Engineer: The surface this nanobody covers is mostly helical, a hydrophobic patch bordered by charged side chains, on a putative ComF operon protein from Bacillota.

The target sequence is MLKNYVEVAVAEVFDDVLAEIRKRKPDLCGCERCREDVMAIALNRLPPKYIATDKGEIFTSVDFSRVGGKAEIIANLIPAFELVDKRPRHVR

The starting nanobody is QVQLVESGGGLVQAGGSLRLSCAASGRTAAIIYVGWFRQAPGKERDIVAAILIGSGKAYYADSVKGRFTISRDNAKNTVYLQMNSLKPEDTAVYYCNAEFFSGDGGSIDASWGQGTQVTVSS

A model of the two together, with the target as the first chain:
Amino acid sequence: MLKNYVEVAVAEVFDDVLAEIRKRKPDLCGCERCREDVMAIALNRLPPKYIATDKGEIFTSVDFSRVGGKAEIIANLIPAFELVDKRPRHVR
Amino acid sequence: QVQLVESGGGLVQAGGSLRLSCAASGRTAAIIYVGWFRQAPGKERDIVAAILIGSGKAYYADSVKGRFTISRDNAKNTVYLQMNSLKPEDTAVYYCNAEFFSGDGGSIDASWGQGTQVTVSS
């Protein structure tokens, strides 16, 4: 089955970036809807990394924490937070 | 505004080490993160490492993990990239980039340094 492991990597760094931005903008919304919007914007800008699994035989050597590079994820998340902050879909 | 100046580039033999510095000035308290990027001739500019200025958490591209270390000295408003075990494929112009709050409505601006050349001979 196919799995886009960039989604997992983005989720791992999301809260670090949110907390960092909130140090200077404490009213930045972190609700589930805003999270989904930020994730969608960032994921659409990142190349997907699909990995086919066959009951663990081929992919036991893949380190999913290394796929996609977390530095690249940071560079795409910050602009995504800005876009969502400027056009929220709910009352803050 | 934030201004960035890189230094520390040069020529080094494969297996050697260099330390790059990115000195920031201006509205440095507004900086969210600093990233090191590199661009080899004919290639796109690729991120190498990033550090969140408040928390100090560091992130790396897979190609440099274990060899490069990004760090900060907030008192000097300077970010460093320690490059060890250098390989010829690390040859590039290295740029630092900062993203920072512009101070209006959550807008985020970016600044780039002019770059510093790193050349790794075989």
């Amino acid at each position: 089955m196919l799995k886009n492991y960039v989604e997992v990597a983005v989720a791992e760094v999301f809260d670090d970036v949110l907390a960092e931005i909130r140090k200077r903008k404490p009213d930045l919304c972190g609700c589930e809807r805003c999270r989904e919007d930020v994730m969608a914007i960032a994921l659409n800008r990142l190349p997907p990394k699909y990995i086919a699994t066959d009951k663990g035989e081929i992919f036991t050597s893949v380190d999913f924490s290394r796929v996609g590079g977390k530095a690249e994820i940071i560079a795409n998340l910050i602009p995504a937070f800005e876009l969502v902050d400027k056009r929220p879909r709910h009352v803050r | 505004q934030v201004q960035l100046v890189e230094s520390g580039g040069g020529l080094v033999q494969a297996g050697g080490s260099l330390r790059l510095s990115c000195a920031a000035s201006g509205r440095t308290a507004a900086i969210i993160y600093v990233g090191w990027f590199r661009q080899a001739p004919g290639k796109e500019r690729d991120i190498v490492a990033a550090i969140l200025i408040g928390s100090g958490k560091a992130y790396y591209a897979d190609s440099v993990k274990g060899r490069f270390t990004i760090s900060r000295d907030n008192a000097k408003n300077t970010v460093y990239l320690q490059m060890n075990s250098l390989k010829p494929e690390d040859t590039a112009v290295y740029y630092c980039n900062a993203e920072f709050f512009s101070g209006d409505g959550g807008s985020i601006d970016a600044s780039w340094g002019q770059g510093t050349q790193v050349t790794v001979s075989s």

Analyst: The structures are models, so every binding outcome is a prediction, not a measurement. Numbering is sequential along each chain, with no antibody scheme. Each variant is built on and compared with the reference, the best design so far.

Engineer: Does A30G+E99Y+G105D+G106R weaken or strengthen the nanobody's grip?

Analyst: It is predicted to strengthen it, making this the reference. In CDR3, Glu99 only grazes the target's Ile78 and Pro79, whereas Tyr99 lies against both and against Glu82. Arg106 adds a backbone hydrogen bond to target Lys25, while Gly30 and Asp105 make little contact. An aromatic ring plausibly suits that nonpolar spot better than a carboxylate, but no substitution can take sole credit.

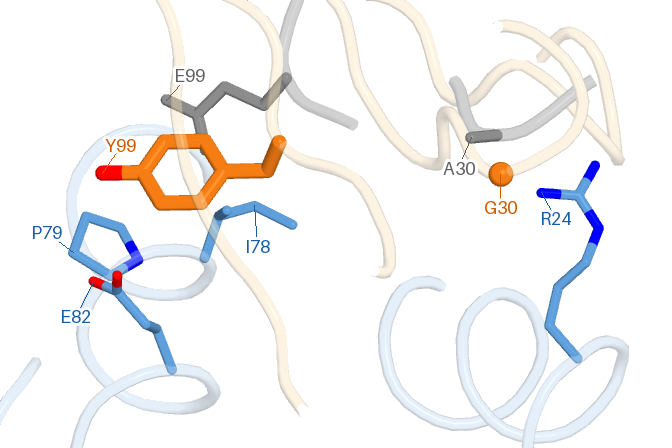
E99Y and A30G are shown near Arg24, Ile78, Pro79 and Glu82, with old side chains gray, new ones orange and target residues blue. Dashes in these pictures mark polar contacts in a single prediction; the description keeps to bonds found in a majority of the models.

Engineer: Could L52H+G54N weaken the interaction?

Analyst: Yes, the predicted loss is large, with no reliable binding arrangement. In the reference's CDR2, Leu52 rests on the target's Asp16, Glu20 and Ile74, and the Gly54 backbone hydrogen-bonds to Glu20. A polar ring may fit poorly there, or the loop may need glycine's flexibility.

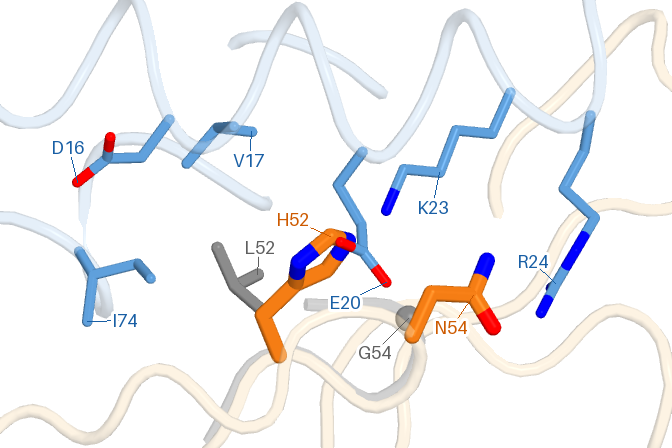
L52H and G54N are overlaid on the earlier pose near target Asp16, Glu20 and Ile74.

Engineer: Does the G30I+S107D variant hold on more tightly?

Analyst: Seemingly yes, in the model, and it becomes the reference. Ile30 in CDR1 leans on the target's Arg24, which glycine hardly reaches, although binder Ala29 loses its backbone bond to that arginine. Asp107 sits near the like charge of target Asp85, so the added packing is the likelier benefit.

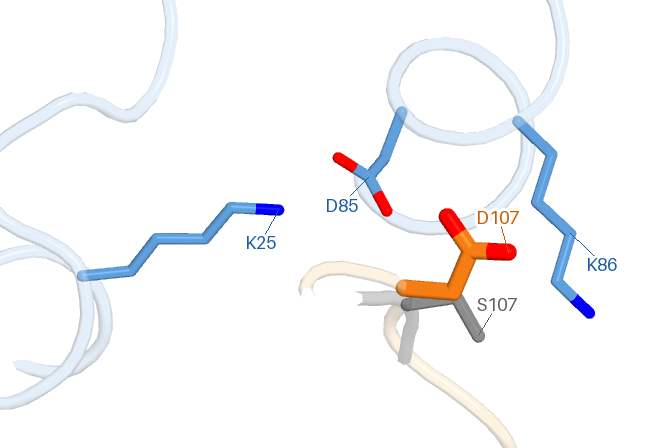
S107D is shown beside target Lys25, Asp85 and Lys86.

Engineer: Assess whether L52Q+F101I+R106D+I108N damages binding.

Analyst: It does; predicted binding suffers badly, and no convincing complex emerges. In the reference, Leu52 covers target Val17 and Ile74, Phe101 and Ile108 meet target Ile21, and Arg106 lies along target Lys25. Making two hydrophobic contacts polar could be costly, but the four effects cannot be separated.

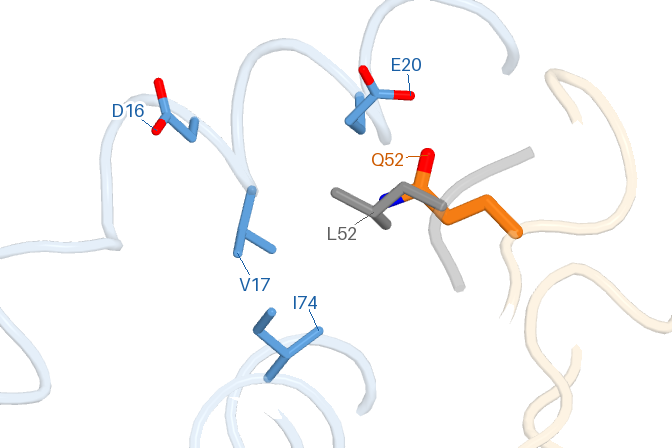
L52Q is shown with target Asp16, Val17, Glu20 and Ile74.

Engineer: Is the grip weaker or stronger with Y33F+L52I+G54K+Y99S?

Analyst: Far weaker, by prediction, with no dependable placement. The reference's Tyr33 and Tyr99 both cover target Ile78, and serine is probably too small to replace a ring. Isoleucine branches closer to the backbone than Leu52, and lysine adds bulk at Gly54, so CDR2 may be disturbed too.

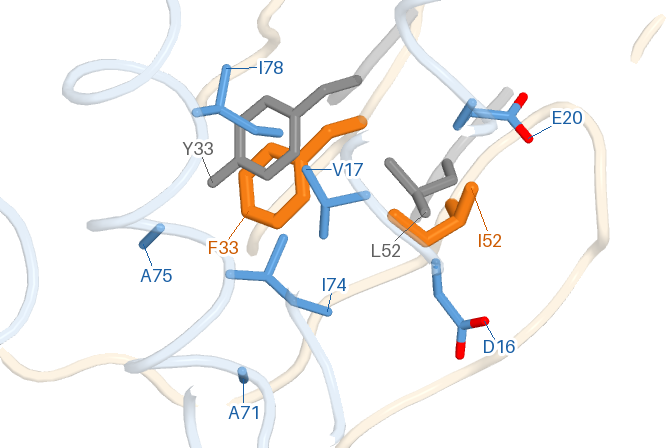
L52I and Y33F are shown near target Val17, Glu20, Ile74 and Ile78.

Engineer: Could Y59L+D109L weaken the interaction?

Analyst: Yes, the model suggests it does. Tyr59 in CDR2 contacts the target's Val13, Lys70, Ala71 and Ile74 and hydrogen-bonds to Asp16. Leucine picks up Val67 but loses Val13 and that bond. In CDR3, Leu109 gives up the salt bridge from Asp109 to target Lys86. Either loss could matter.

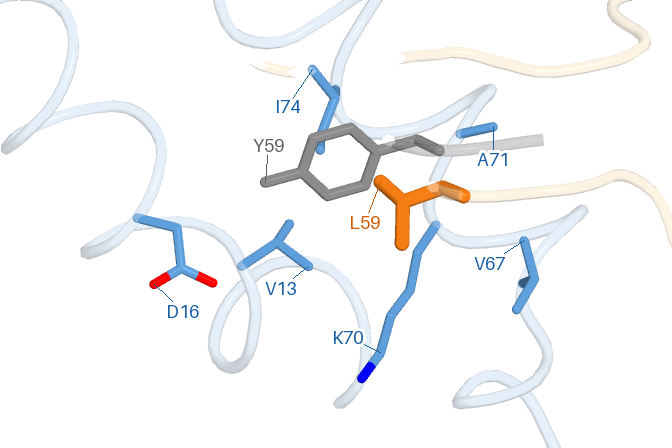
Y59L is shown among target Val13, Asp16, Val67, Lys70 and Ile74.

Engineer: Does I30V+Y59F+Y99W+D109S hold on more tightly?

Analyst: Seemingly not; its predicted grip loosens. Val30 still meets target Arg24, but Phe59, lacking the hydroxyl, loses the Asp16 bond along with the Val13 contact. Trp99 keeps the target's Ile78 and Pro79 but not Glu82, and Ser109 forms no bridge to Lys86. The cost may be shared.

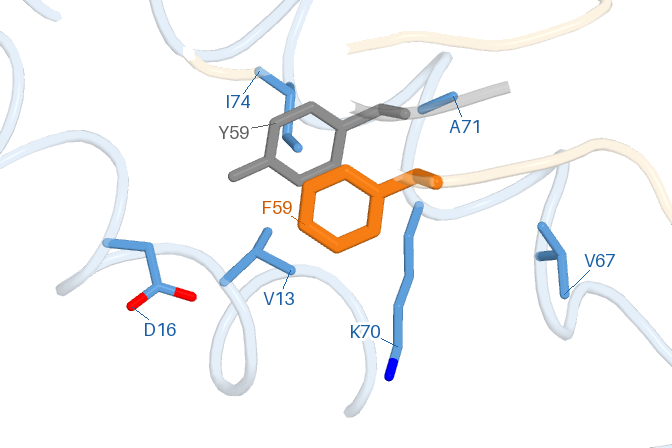
Y59F is shown with target Val13, Asp16, Lys70 and Ile74.

Engineer: Assess whether I53Q+Y59W damages binding.

Analyst: It does; computed binding suffers. Gln53 preserves the backbone bond to target Glu20. Trp59 keeps all of tyrosine's packing partners, yet lacks the hydrogen bond to target Asp16. All three replacements for Tyr59 lose that bond, which suggests the hydroxyl matters, though none comes alone.

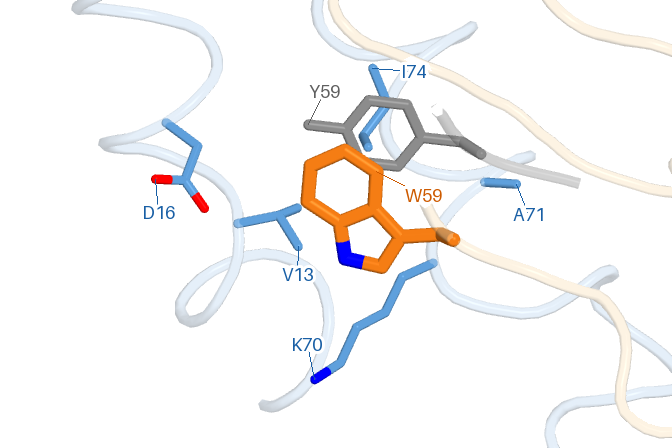
Y59W is shown with target Val13, Asp16, Lys70 and Ile74.

Engineer: Does D104Y+D107S weaken or strengthen the grip?

Analyst: Neither; the predicted grip is essentially unchanged, and the reference stays. Binder position 104 makes no lasting contact with either side chain. Ser107 removes the like charge beside target Asp85 but only brushes the surface, so both positions look peripheral.

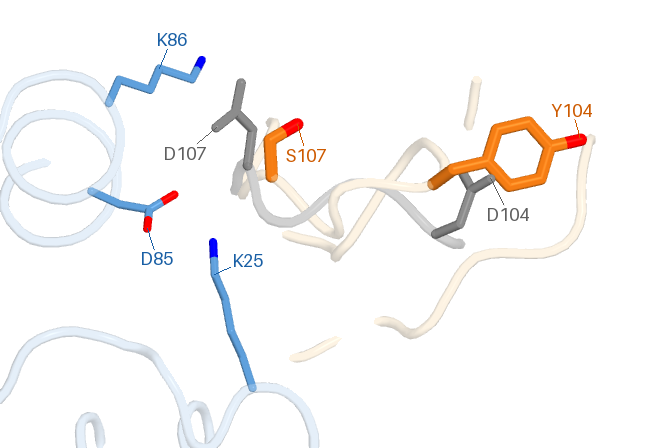
D107S and D104Y are shown with target Lys25, Asp85 and Lys86.

Engineer: Could I30S+D107S weaken the interaction?

Analyst: Yes, a weaker one is expected. Ser30 scarcely reaches target Arg24, though the backbone bond from binder Ala29 returns, and Ser107 again only skims the target. Since D107S appears harmless in the previous variant, losing isoleucine's contact with the arginine is the likelier cause.

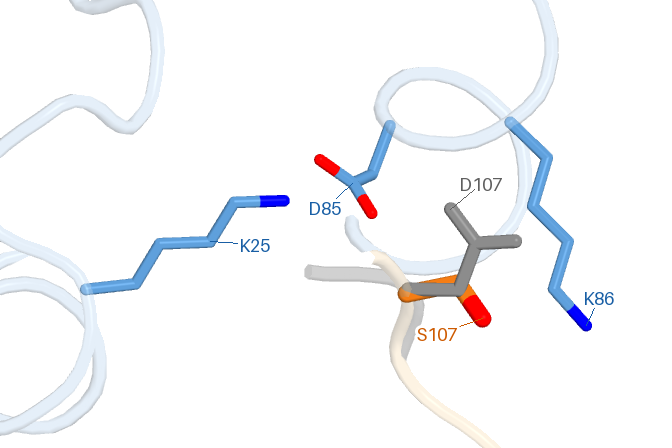
D107S is shown near target Lys25, Asp85 and Lys86.

Engineer: Does I30L+D109S hold on more tightly?

Analyst: Seemingly not; the modelled grip loosens. Leu30 is as hydrophobic as isoleucine but only grazes target Arg24, hinting that shape counts. Ser109 escapes the like charge of target Glu82 but also forfeits the Lys86 salt bridge.

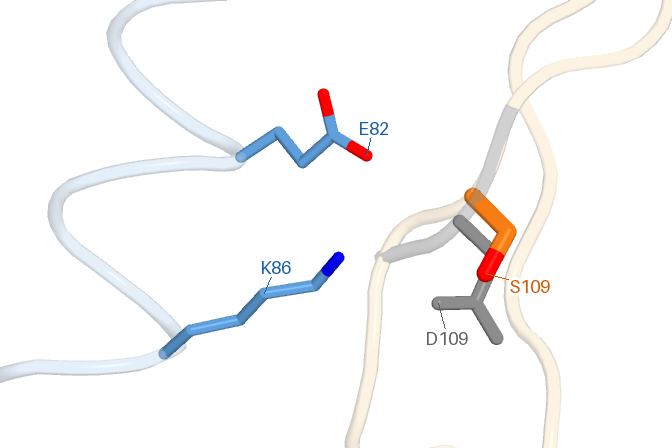
D109S is shown beside target Glu82 and Lys86.

Engineer: Assess whether F101L+D107S damages binding.

Analyst: It doesn't; predicted binding improves, and this becomes the reference. Leu101 keeps phenylalanine's contacts with target Arg24 and Lys25 but loses Ile21. Ser107 removes the like charge near target Asp85, and binder Asp105 gains a backbone bond to Lys25. Earlier D107S variants show no gain, so leucine may let CDR3 settle better, but the contacts don't clearly explain the result.

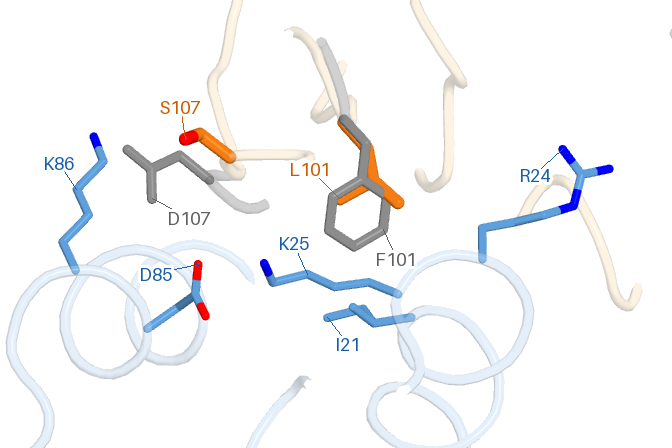
F101L and D107S are shown with target Ile21, Arg24, Lys25 and Asp85.

Engineer: Is the grip weaker or stronger with L52N+Y99I?

Analyst: Much weaker in the prediction, and the nanobody docks differently. Asn52 leaves leucine's site by target Asp16, Glu20 and Ile74 and merely skims Glu72, Ala75 and Asn76. Of tyrosine's partners, Ile99 retains only Ile78. Two anchors are probably compromised at once.

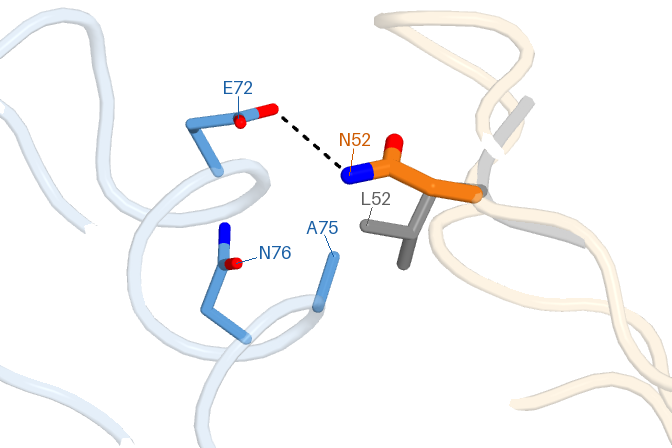
L52N is shown near target Glu72, Ala75 and Asn76, with the old binder overlaid on the new pose.

Engineer: Could I30E+Y33I weaken the interaction?

Analyst: Yes, that is the prediction. Glu30 could in principle pair with target Arg24, but hardly contacts it. In CDR1, Ile33 keeps target Ile78 but loses Ile74, and binder Leu52 and Tyr99 also shed contacts. The Tyr33 ring may help seat its neighbours.

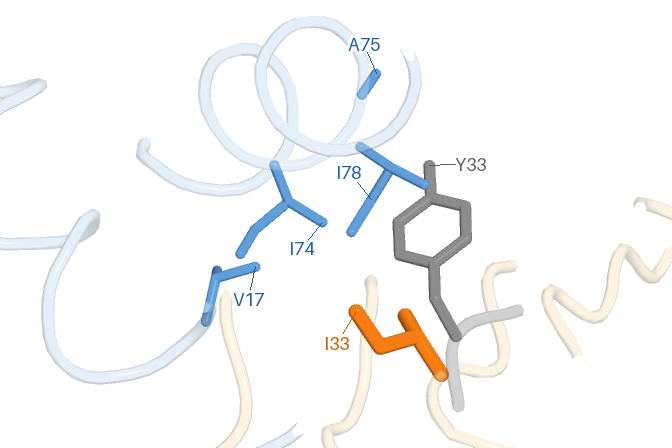
Y33I is shown with target Val17, Ile74, Ala75 and Ile78.

Engineer: Does Y33F+L52V+Y59K+R106Q hold on more tightly?

Analyst: Seemingly not; the predicted grip falls sharply, and the model finds no trustworthy pose. The reference's Tyr33, Leu52 and Tyr59 all converge on target Ile74, while Arg106 bonds to the backbone of target Arg24. A shorter valine and a charged lysine may break up that cluster, though the cause is unresolved.

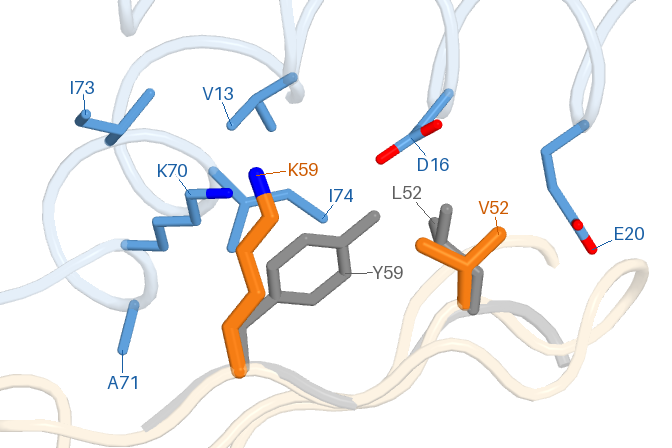
Y59K and L52V are overlaid on the earlier pose near target Asp16, Glu20, Lys70 and Ile74.

Engineer: Assess whether I32G+G54R damages binding.

Analyst: It does; predicted binding suffers severely, and the nanobody shifts position. Gly32 in CDR1 loses isoleucine's contact with target Ile21 and only brushes Ala71 and Ala75. Arg54 bonds to the backbone of target Gly68, whereas glycine bonds to Glu20. Lost packing or a crowded CDR2 could be responsible.

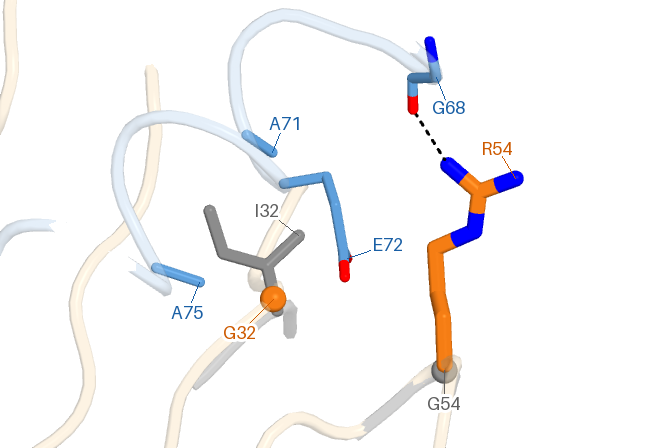
I32G and G54R are shown near target Gly68, Ala71 and Ala75, with the old binder overlaid on the new pose.

Engineer: Which design comes out best overall?

Analyst: The F101L+D107S variant, which differs from the start by A30I+E99Y+F101L+G105D+G106R. It is predicted to bind far better, with a confidently modelled interface.

Its sequence is QVQLVESGGGLVQAGGSLRLSCAASGRTAIIIYVGWFRQAPGKERDIVAAILIGSGKAYYADSVKGRFTISRDNAKNTVYLQMNSLKPEDTAVYYCNAYFLSGDDRSIDASWGQGTQVTVSS

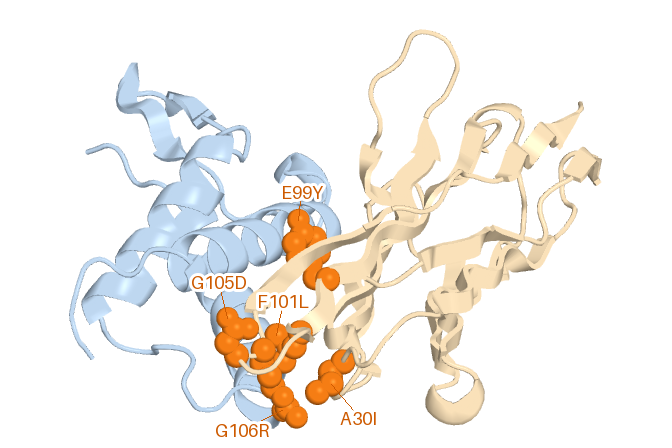
The final complex shows the target in pale blue, the binder in pale orange and side chains that differ from the start as orange spheres.

Engineer: So what does this target want from a binder?

Analyst: The predictions favor covering its hydrophobic patch with well-fitted side chains: binder Tyr33, Leu52 and Tyr59 around target Ile74, Tyr99 over Ile78 and Pro79, and Ile32 and Ile108 against Ile21. Framework Phe37 and Ile47 add contacts at target Ala75.

At the acidic edge, they favor Tyr59's hydroxyl and Lys57's positive charge facing target Asp16, with the backbone of binder residues 53 to 55 bonding to Glu20. At the basic edge, they favor Ile30 and Leu101 lying along target Arg24, with Arg106 hydrogen-bonding nearby. Binder positions 104 and 107 look tolerant.

They disfavor replacing Leu52 or Gly54, since every such variant fares far worse, as well as losing Tyr59's hydroxyl, shrinking the residue at 99 or making 30 polar. Because substitutions always come in groups, these preferences for individual positions remain inferences.